User: The target is a DUF551 domain-containing protein from Acinetobacter baumannii.

Target sequence: MDIELERKAFEEAIVETEAYEVMSEFCLGPLDRDENGKYEFNPTNLAFESWLERSKTNVWHSAKDQEPPLDTTVLICWEDAPEVEPEMDYMTCDEDLNHYWANFEKDAPSHWMPLPEPPKN

Starting minibinder: SSSSKKLSAEAKARFRVIEELLGEVIGPEKARERVRRFIEDLGYKPTDLDEEDEDGEELSDEQEANLEGLLPLAKALVELSPEHHRALFSRR

Structure prediction before any mutation:
């Protein structure tokens, strides 16, 4: 996980919210950081730490370290081709119980992650 | 130290709402941990927010301002998704 990449995304998302306007009523610089890199406004620290914690649950798994559940569609990517947008595939097995990627058998992805849950309404 | 102060019932109720919202973002156990640490940093005893309690100290005006900022931030985090985060970053 790249912390500063996540921080940039967090700050870009937060400044677009009504919450940012509310914070600005109580603090002149809700996103200002001290010399140690911590936010001077404590609620911002809690929010950023929560953002980071959520991002850990959406981390790519190395297919070499951990295989996905069989017959379950997941997001896939190739670390040596970062310009390629993530795809969807599933791992399955043949009659000899050899595991393979159904759509990318010859170009196996390096990483996978579970699909996000759909919005609940 | 200052962490010996007890939260008032009113402040506890507000923190329970914040904890519930953050529980939607990071799960109930992590939310509990983060909120308790925030309470401790304010100088209050990190107690179980669901327990009945004796009267505690009310928040100062400065601490109230912090709590007023935290609630809308928690709501904003619930509305922002990992895909929204990814989409903002991967566009163009």
């Amino acid at each position: 996980m790249d912390i500063e990449l996540e921080r940039k995304a967090f700050e870009e998302a937060i400044v677009e919210t009504e919450a940012y306007e509310v914070m600005s009523e109580f603090c002149l610089g809700p996103l200002d950081r001290d010399e140690n890199g911590k936010y001077e406004f404590n609620p911002t620290n809690l929010a950023f730490e929560s953002w980071l914690e959520r991002s850990k649950t959406n981390v790519w798994h190395s297919a070499k370290d951990q295989e996905p559940p069989l017959d379950t569609t997941v997001l896939i990517c190739w670390e040596d081709a970062p310009e390629v947008e993530p795809e969807m595939d599933y791992m399955t097995c043949d009659e000899d119980l050899n595991h393979y990627w159904a759509n990318f058998e010859k170009d196996a992805p390096s990483h996978w992650m579970p699909l996000p849950e759909p919005p609940k309404n | 130290s200052s962490s010996s102060k007890k939260l008032s019932a009113e402040a506890k109720a507000r923190f329970r709402v914040i904890e519930e919202l953050l529980g939607e973002v990071i799960g109930p156990e992590k939310a509990r941990e983060r909120v308790r640490r925030f309470i401790e940093d304010l100088g209050y005893k990190p107690t179980d927010l669901d327990e009945e309690d004796e009267d505690g100290e009310e928040l100062s005006d400065e601490q109230e301002a912090n709590l007023e900022g935290l609630l809308p931030l928690a709501k904003a985090l619930v509305e922002l998704s990992p895909e929204h985060h990814r989409a903002l970053f991967s566009r163009r």

Advisor: All structures and outcomes here are computed predictions, with no binding measurements behind them.

User: Rank Arg34Thr + Leu73Ile against the starting design, our reference: which is predicted to bind more strongly?

Advisor: The reference, by far. Its Arg34 touches target Leu46 and forms a salt bridge with Glu53, while its Leu73 nestles among target Ile14, Ala19, Met23, Pro43 and Ala47. The variant has no reliable placement, and either change could be responsible.

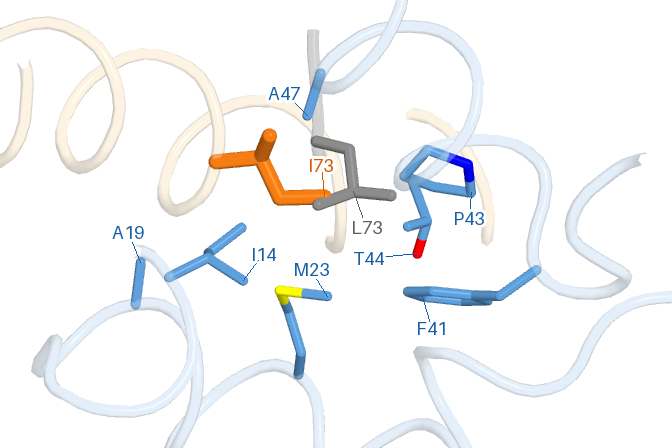
Leu73Ile near target Ile14, Met23 and Pro43, with the old side chain gray, the new one orange and target residues blue. Each close-up shows one of several predicted models, with close polar atoms joined by dashes; some don't hold up in repeat predictions, and the text doesn't count them.

User: What's the predicted effect of Phe38Lys?

Advisor: Strongly negative. Binder Phe38, in helix 2, covers target Asn42, Pro43 and Leu46. With lysine the model finds no convincing complex, probably because a charge suits this largely nonpolar patch poorly.

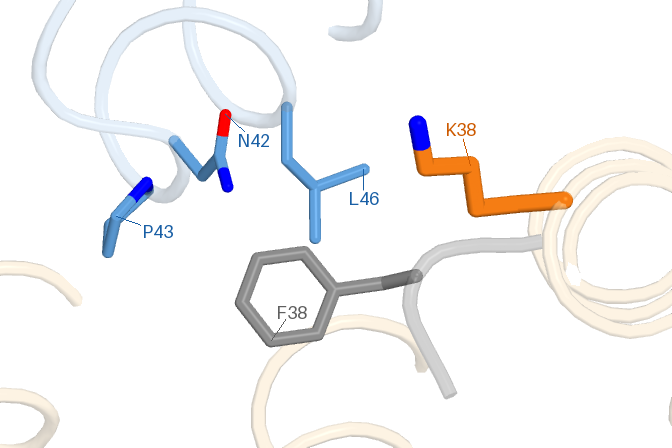
Phe38Lys, overlaid on the reference pose, beside target Asn42, Pro43 and Leu46.

User: Does Leu80Tyr + Pro82Gln reduce predicted binding?

Advisor: Yes, it reduces it. The binder's loop residue 80 still touches target Ala13 and Trp51 but loses its backbone hydrogen bond to Arg54. Gln82 gives up proline's contacts with target Arg54 and Asn58, and binder Arg34 leaves target Leu46. The two changes' effects can't be separated.

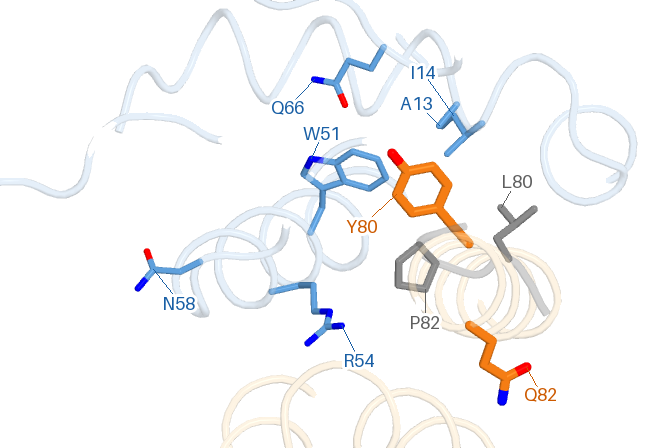
Leu80Tyr + Pro82Gln with target Ala13, Trp51, Arg54 and Asn58.

User: Tag the prediction for Arg37Asn + Leu88Phe: better, worse or tie.

Advisor: Tie. Binder residue 37 loses its salt bridge to target Glu49, and neither residue at 88 makes lasting contact. Binder Phe89 picks up target Trp60, so the bridge may be dispensable or its loss offset.

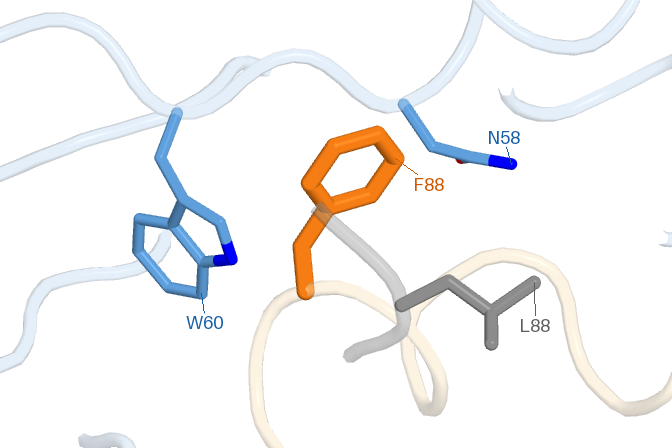
Leu88Phe near target Asn58 and Trp60, with the old binder overlaid on the new pose.

User: Which has stronger predicted binding, His85Tyr or the reference?

Advisor: Neither; they look equivalent. Binder His85, in helix 4, has no consistent partner here. Tyrosine reaches target Pro116, with no evident benefit.

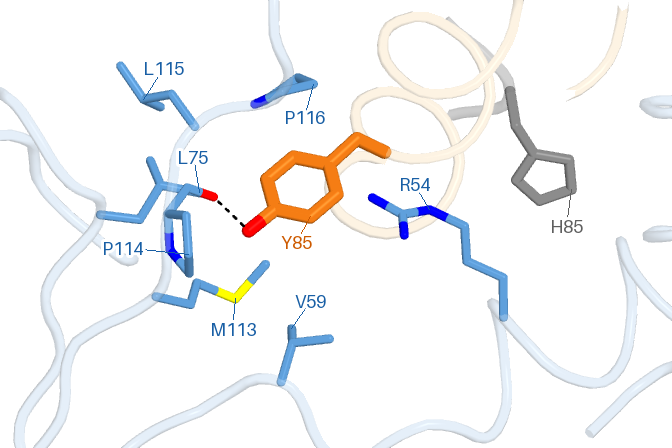
His85Tyr near target Arg54, Met113 and Pro116, with the old binder overlaid on the new pose.

User: What does Val25Glu do to predicted binding?

Advisor: It weakens it greatly. Binder Val25, in helix 1, rests against target Arg54. Glutamate might seem a natural partner for arginine, yet the variant has no dependable pose. The site probably favors nonpolar packing over charge pairing.

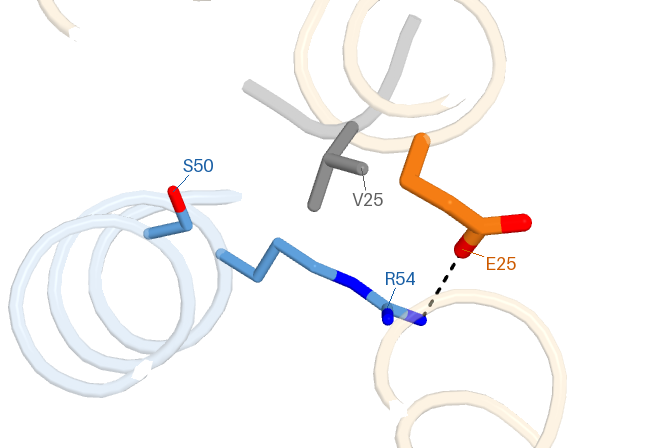
Val25Glu beside target Ser50 and Arg54.

User: Is Phe89Ser expected to reduce binding?

Advisor: No, predicted binding holds. Neither side chain at this helix 4 position stays in touch with the target, so the ring seems to contribute little here.

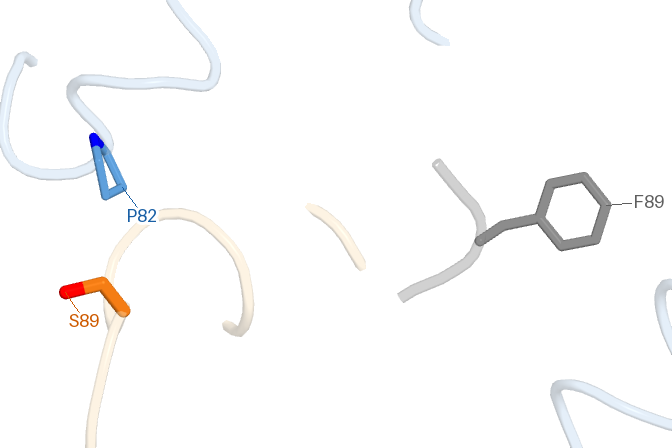
Phe89Ser and target Pro82, with the old binder overlaid on the new pose.

User: Is Arg34Tyr + Leu80Ile predicted to be better, worse or a tie?

Advisor: Better, and it becomes the reference. Binder Tyr34 lies along target Leu46, Glu49, Ser50 and Glu53, replacing arginine's salt bridge to Glu53 with a hydrogen bond. Binder Ile80 keeps target Trp51 and the backbone bond to Arg54, but drops Ala13. Binder Lys30 loses its bridge to target Glu53, while binder Arg92 gains one to target Glu12. The ring's broader packing may help, though neither change is tested alone.

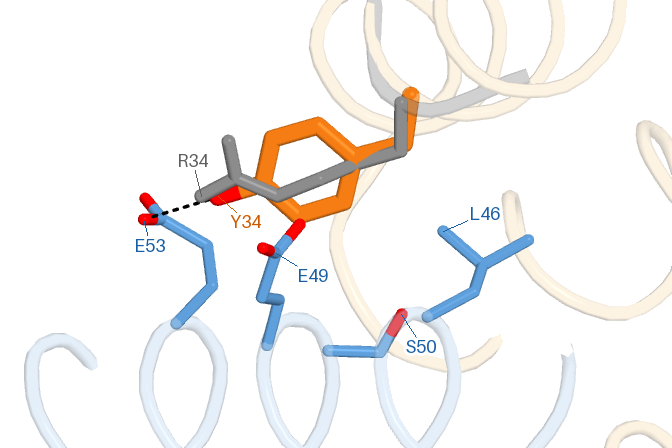
Arg34Tyr against target Leu46, Glu49, Ser50 and Glu53.

User: Rank Phe38Leu + Leu77Gln against this reference for predicted binding.

Advisor: The reference comes out stronger. Binder Leu38 retains target Asn42 but loses Pro43 and Leu46. Binder Gln77 keeps target Ala47 and adds a hydrogen bond to Ser50. The binder shifts, its Val25 leaving target Arg54 and its Ile26 leaving Ser50 and Glu53. Lost packing plausibly outweighs the gains, which include binder Asn66 reaching target Phe41 and Asn42.

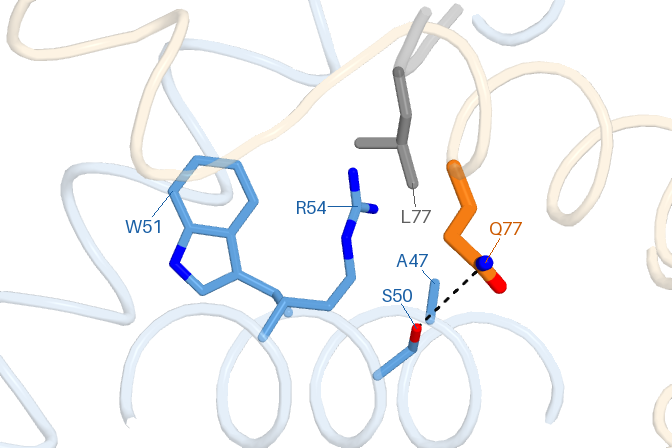
Leu77Gln among target Ala47, Ser50, Trp51 and Arg54.

User: What's the modelled effect of Leu22Met?

Advisor: Sharply negative. Binder Leu22, in helix 1, meets target Leu46, whereas the methionine variant can't be placed with confidence. Both are hydrophobic, so leucine's branched shape may matter, but one contact hardly explains so large a drop.

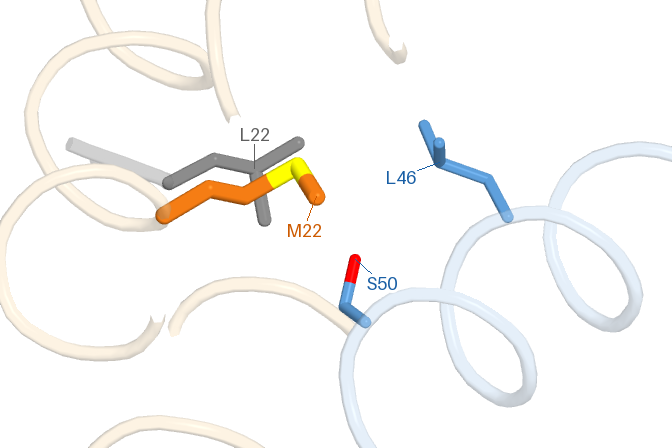
Leu22Met beside target Leu46 and Ser50.

User: Does Ala76Leu lower predicted binding?

Advisor: Yes, by a lot. In binder helix 3, alanine touches target Thr17, and leucine adds Ile14 and Ala19. However, binder Asn66, His85 and Phe89 lose target Pro43, Trp51 and Leu5, respectively. Extra bulk in a tight spot may unseat the rest of the interface.

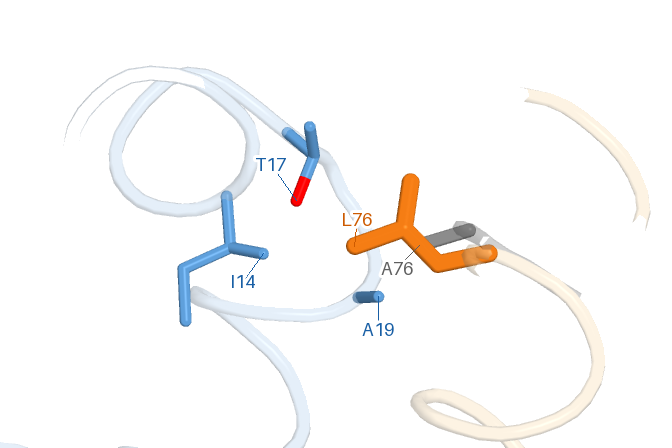
Ala76Leu with target Ile14, Thr17 and Ala19.

User: Tag the prediction for Asn66Gln: better, worse or tie.

Advisor: Better, so it carries forward. Both amides, in binder helix 3, sit against target Pro43. Glutamine is one carbon longer, but the unchanged contact leaves the gain unexplained.

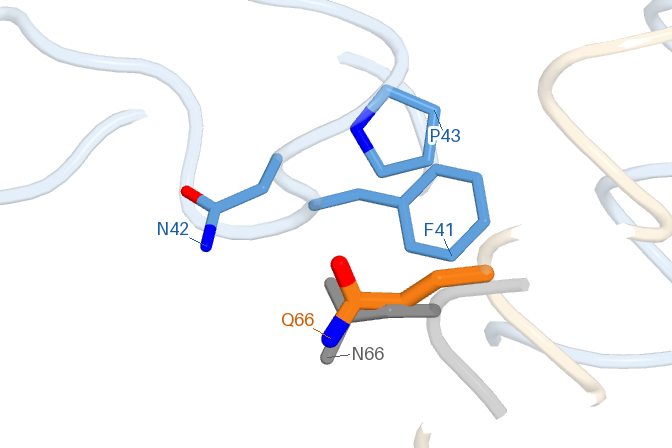
Asn66Gln beside target Phe41, Asn42 and Pro43.

User: Which should bind more strongly in the model, Pro72Leu or the reference?

Advisor: The variant appears stronger and is the new reference. Binder Pro72 touches target Ala19 and Val22; leucine extends to Met23 and Phe26 too. As the pose adjusts, binder Leu73, Ala76 and Glu79 gain target Thr44, Ile14 and Thr17, respectively, while binder Ile26, Tyr34 and Ala65 lose target Arg54, Glu53 and Phe26. Leucine probably fills this hydrophobic patch better, and removing proline may also steady helix 3.

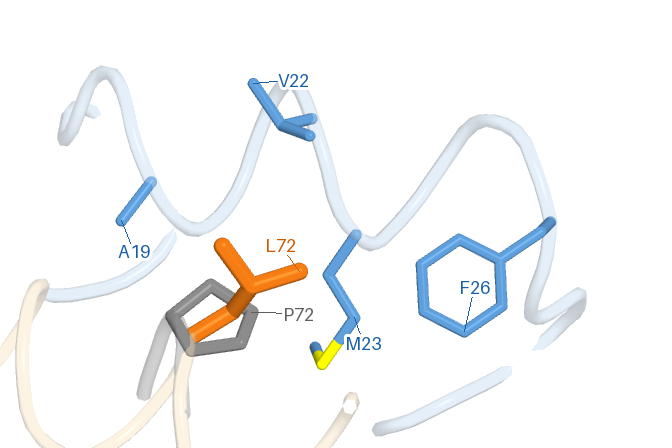
Pro72Leu against target Ala19, Val22, Met23 and Phe26, with the old binder overlaid on the new pose.

User: What's the predicted effect of Glu24Asp?

Advisor: Neutral. This shortens an acidic side chain in binder helix 1, and neither version makes sustained contact with the target.

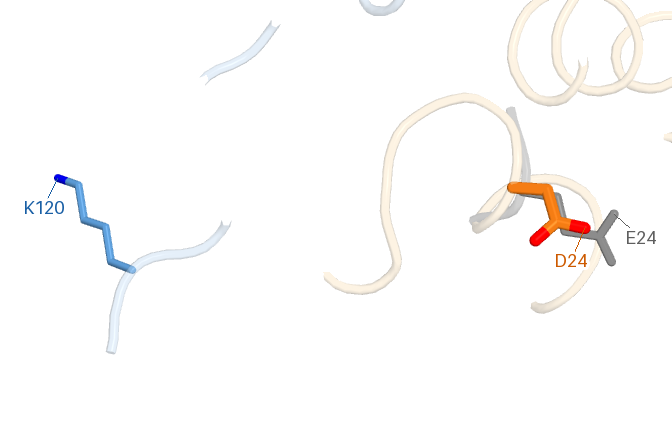
Glu24Asp with target Lys120.

User: Does Phe38Tyr weaken modelled binding?

Advisor: No, it stays about level. Either ring covers target Asn42, Pro43 and Leu46, which likely explains the tolerance. Binder Ile26, Tyr34 and Gln66 gain target Arg54, Glu53 and Phe41, respectively, while binder Arg86 loses a hydrogen bond to target Asn58.

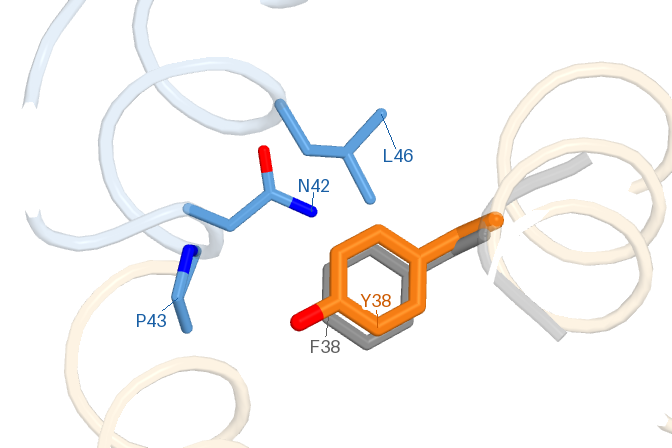
Phe38Tyr over target Asn42, Pro43 and Leu46, with the old binder overlaid on the new pose.

User: Better, worse or tie for Leu70Met, as predicted?

Advisor: Tie. In binder helix 3, methionine preserves leucine's contacts with target Pro43 and Leu46, though binder Ile80 slips off target Ile14. This site seems to accept either hydrophobic shape.

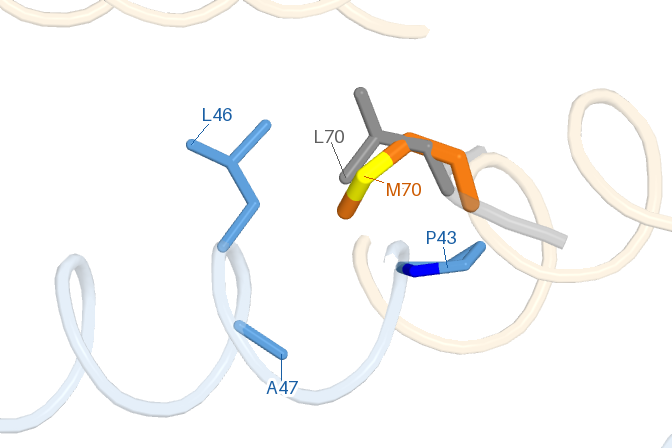
Leu70Met near target Pro43, Leu46 and Ala47.

User: Rank Val25Ile against the reference for predicted binding.

Advisor: They look equivalent. Isoleucine leans on target Arg54 as valine does, consistent with a preference for a branched, nonpolar side chain here.

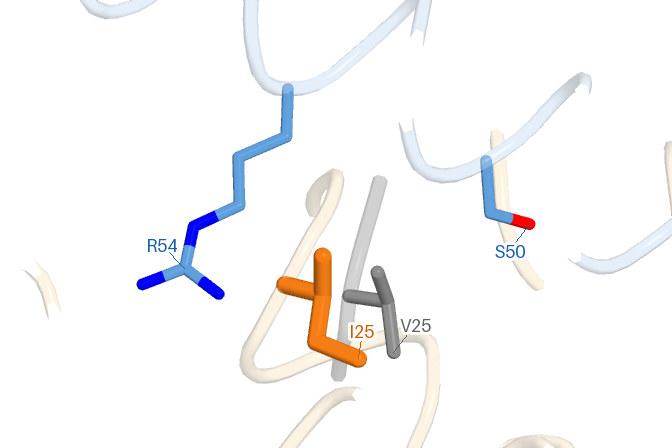
Val25Ile beside target Ser50 and Arg54.

User: Which design is best overall?

Advisor: The one carrying Arg34Tyr + Asn66Gln + Pro72Leu + Leu80Ile. It is predicted to bind far better than the start, with a confidently modelled interface.

Final sequence: SSSSKKLSAEAKARFRVIEELLGEVIGPEKAREYVRRFIEDLGYKPTDLDEEDEDGEELSDEQEAQLEGLLLLAKALVEISPEHHRALFSRR

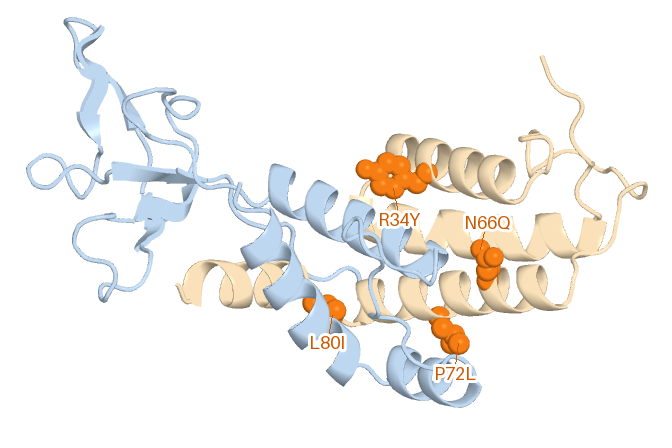
The final complex, with the target pale blue, the binder pale orange and changed side chains as orange spheres.

User: What does this target want from a binder?

Advisor: The predictions favor well-fitted hydrophobic packing. Around target Pro43 and Leu46, that means an aromatic ring at binder 38, leucine or methionine at 70, leucine at 22 and glutamine over asparagine at 66. Across the target surface from Ile14 to Phe26, they favor leucine at binder 72 and a small residue at 76, with Leu73 retained between them.

Along the target stretch from Glu49 to Arg54, they favor valine or isoleucine at binder 25, and Tyr34 together with Ile80. Binder His85, Arg86, Leu88 and Phe89 also touch the target in the final model, although earlier changes at 85, 88 and 89 make little difference.

The changes to avoid are lysine at binder 38, glutamate at 25, methionine at 22 and leucine at 76, along with the three losing pairs, whose members remain untested alone. Extra contacts at one position don't guarantee stronger predicted binding, especially when packing is lost elsewhere.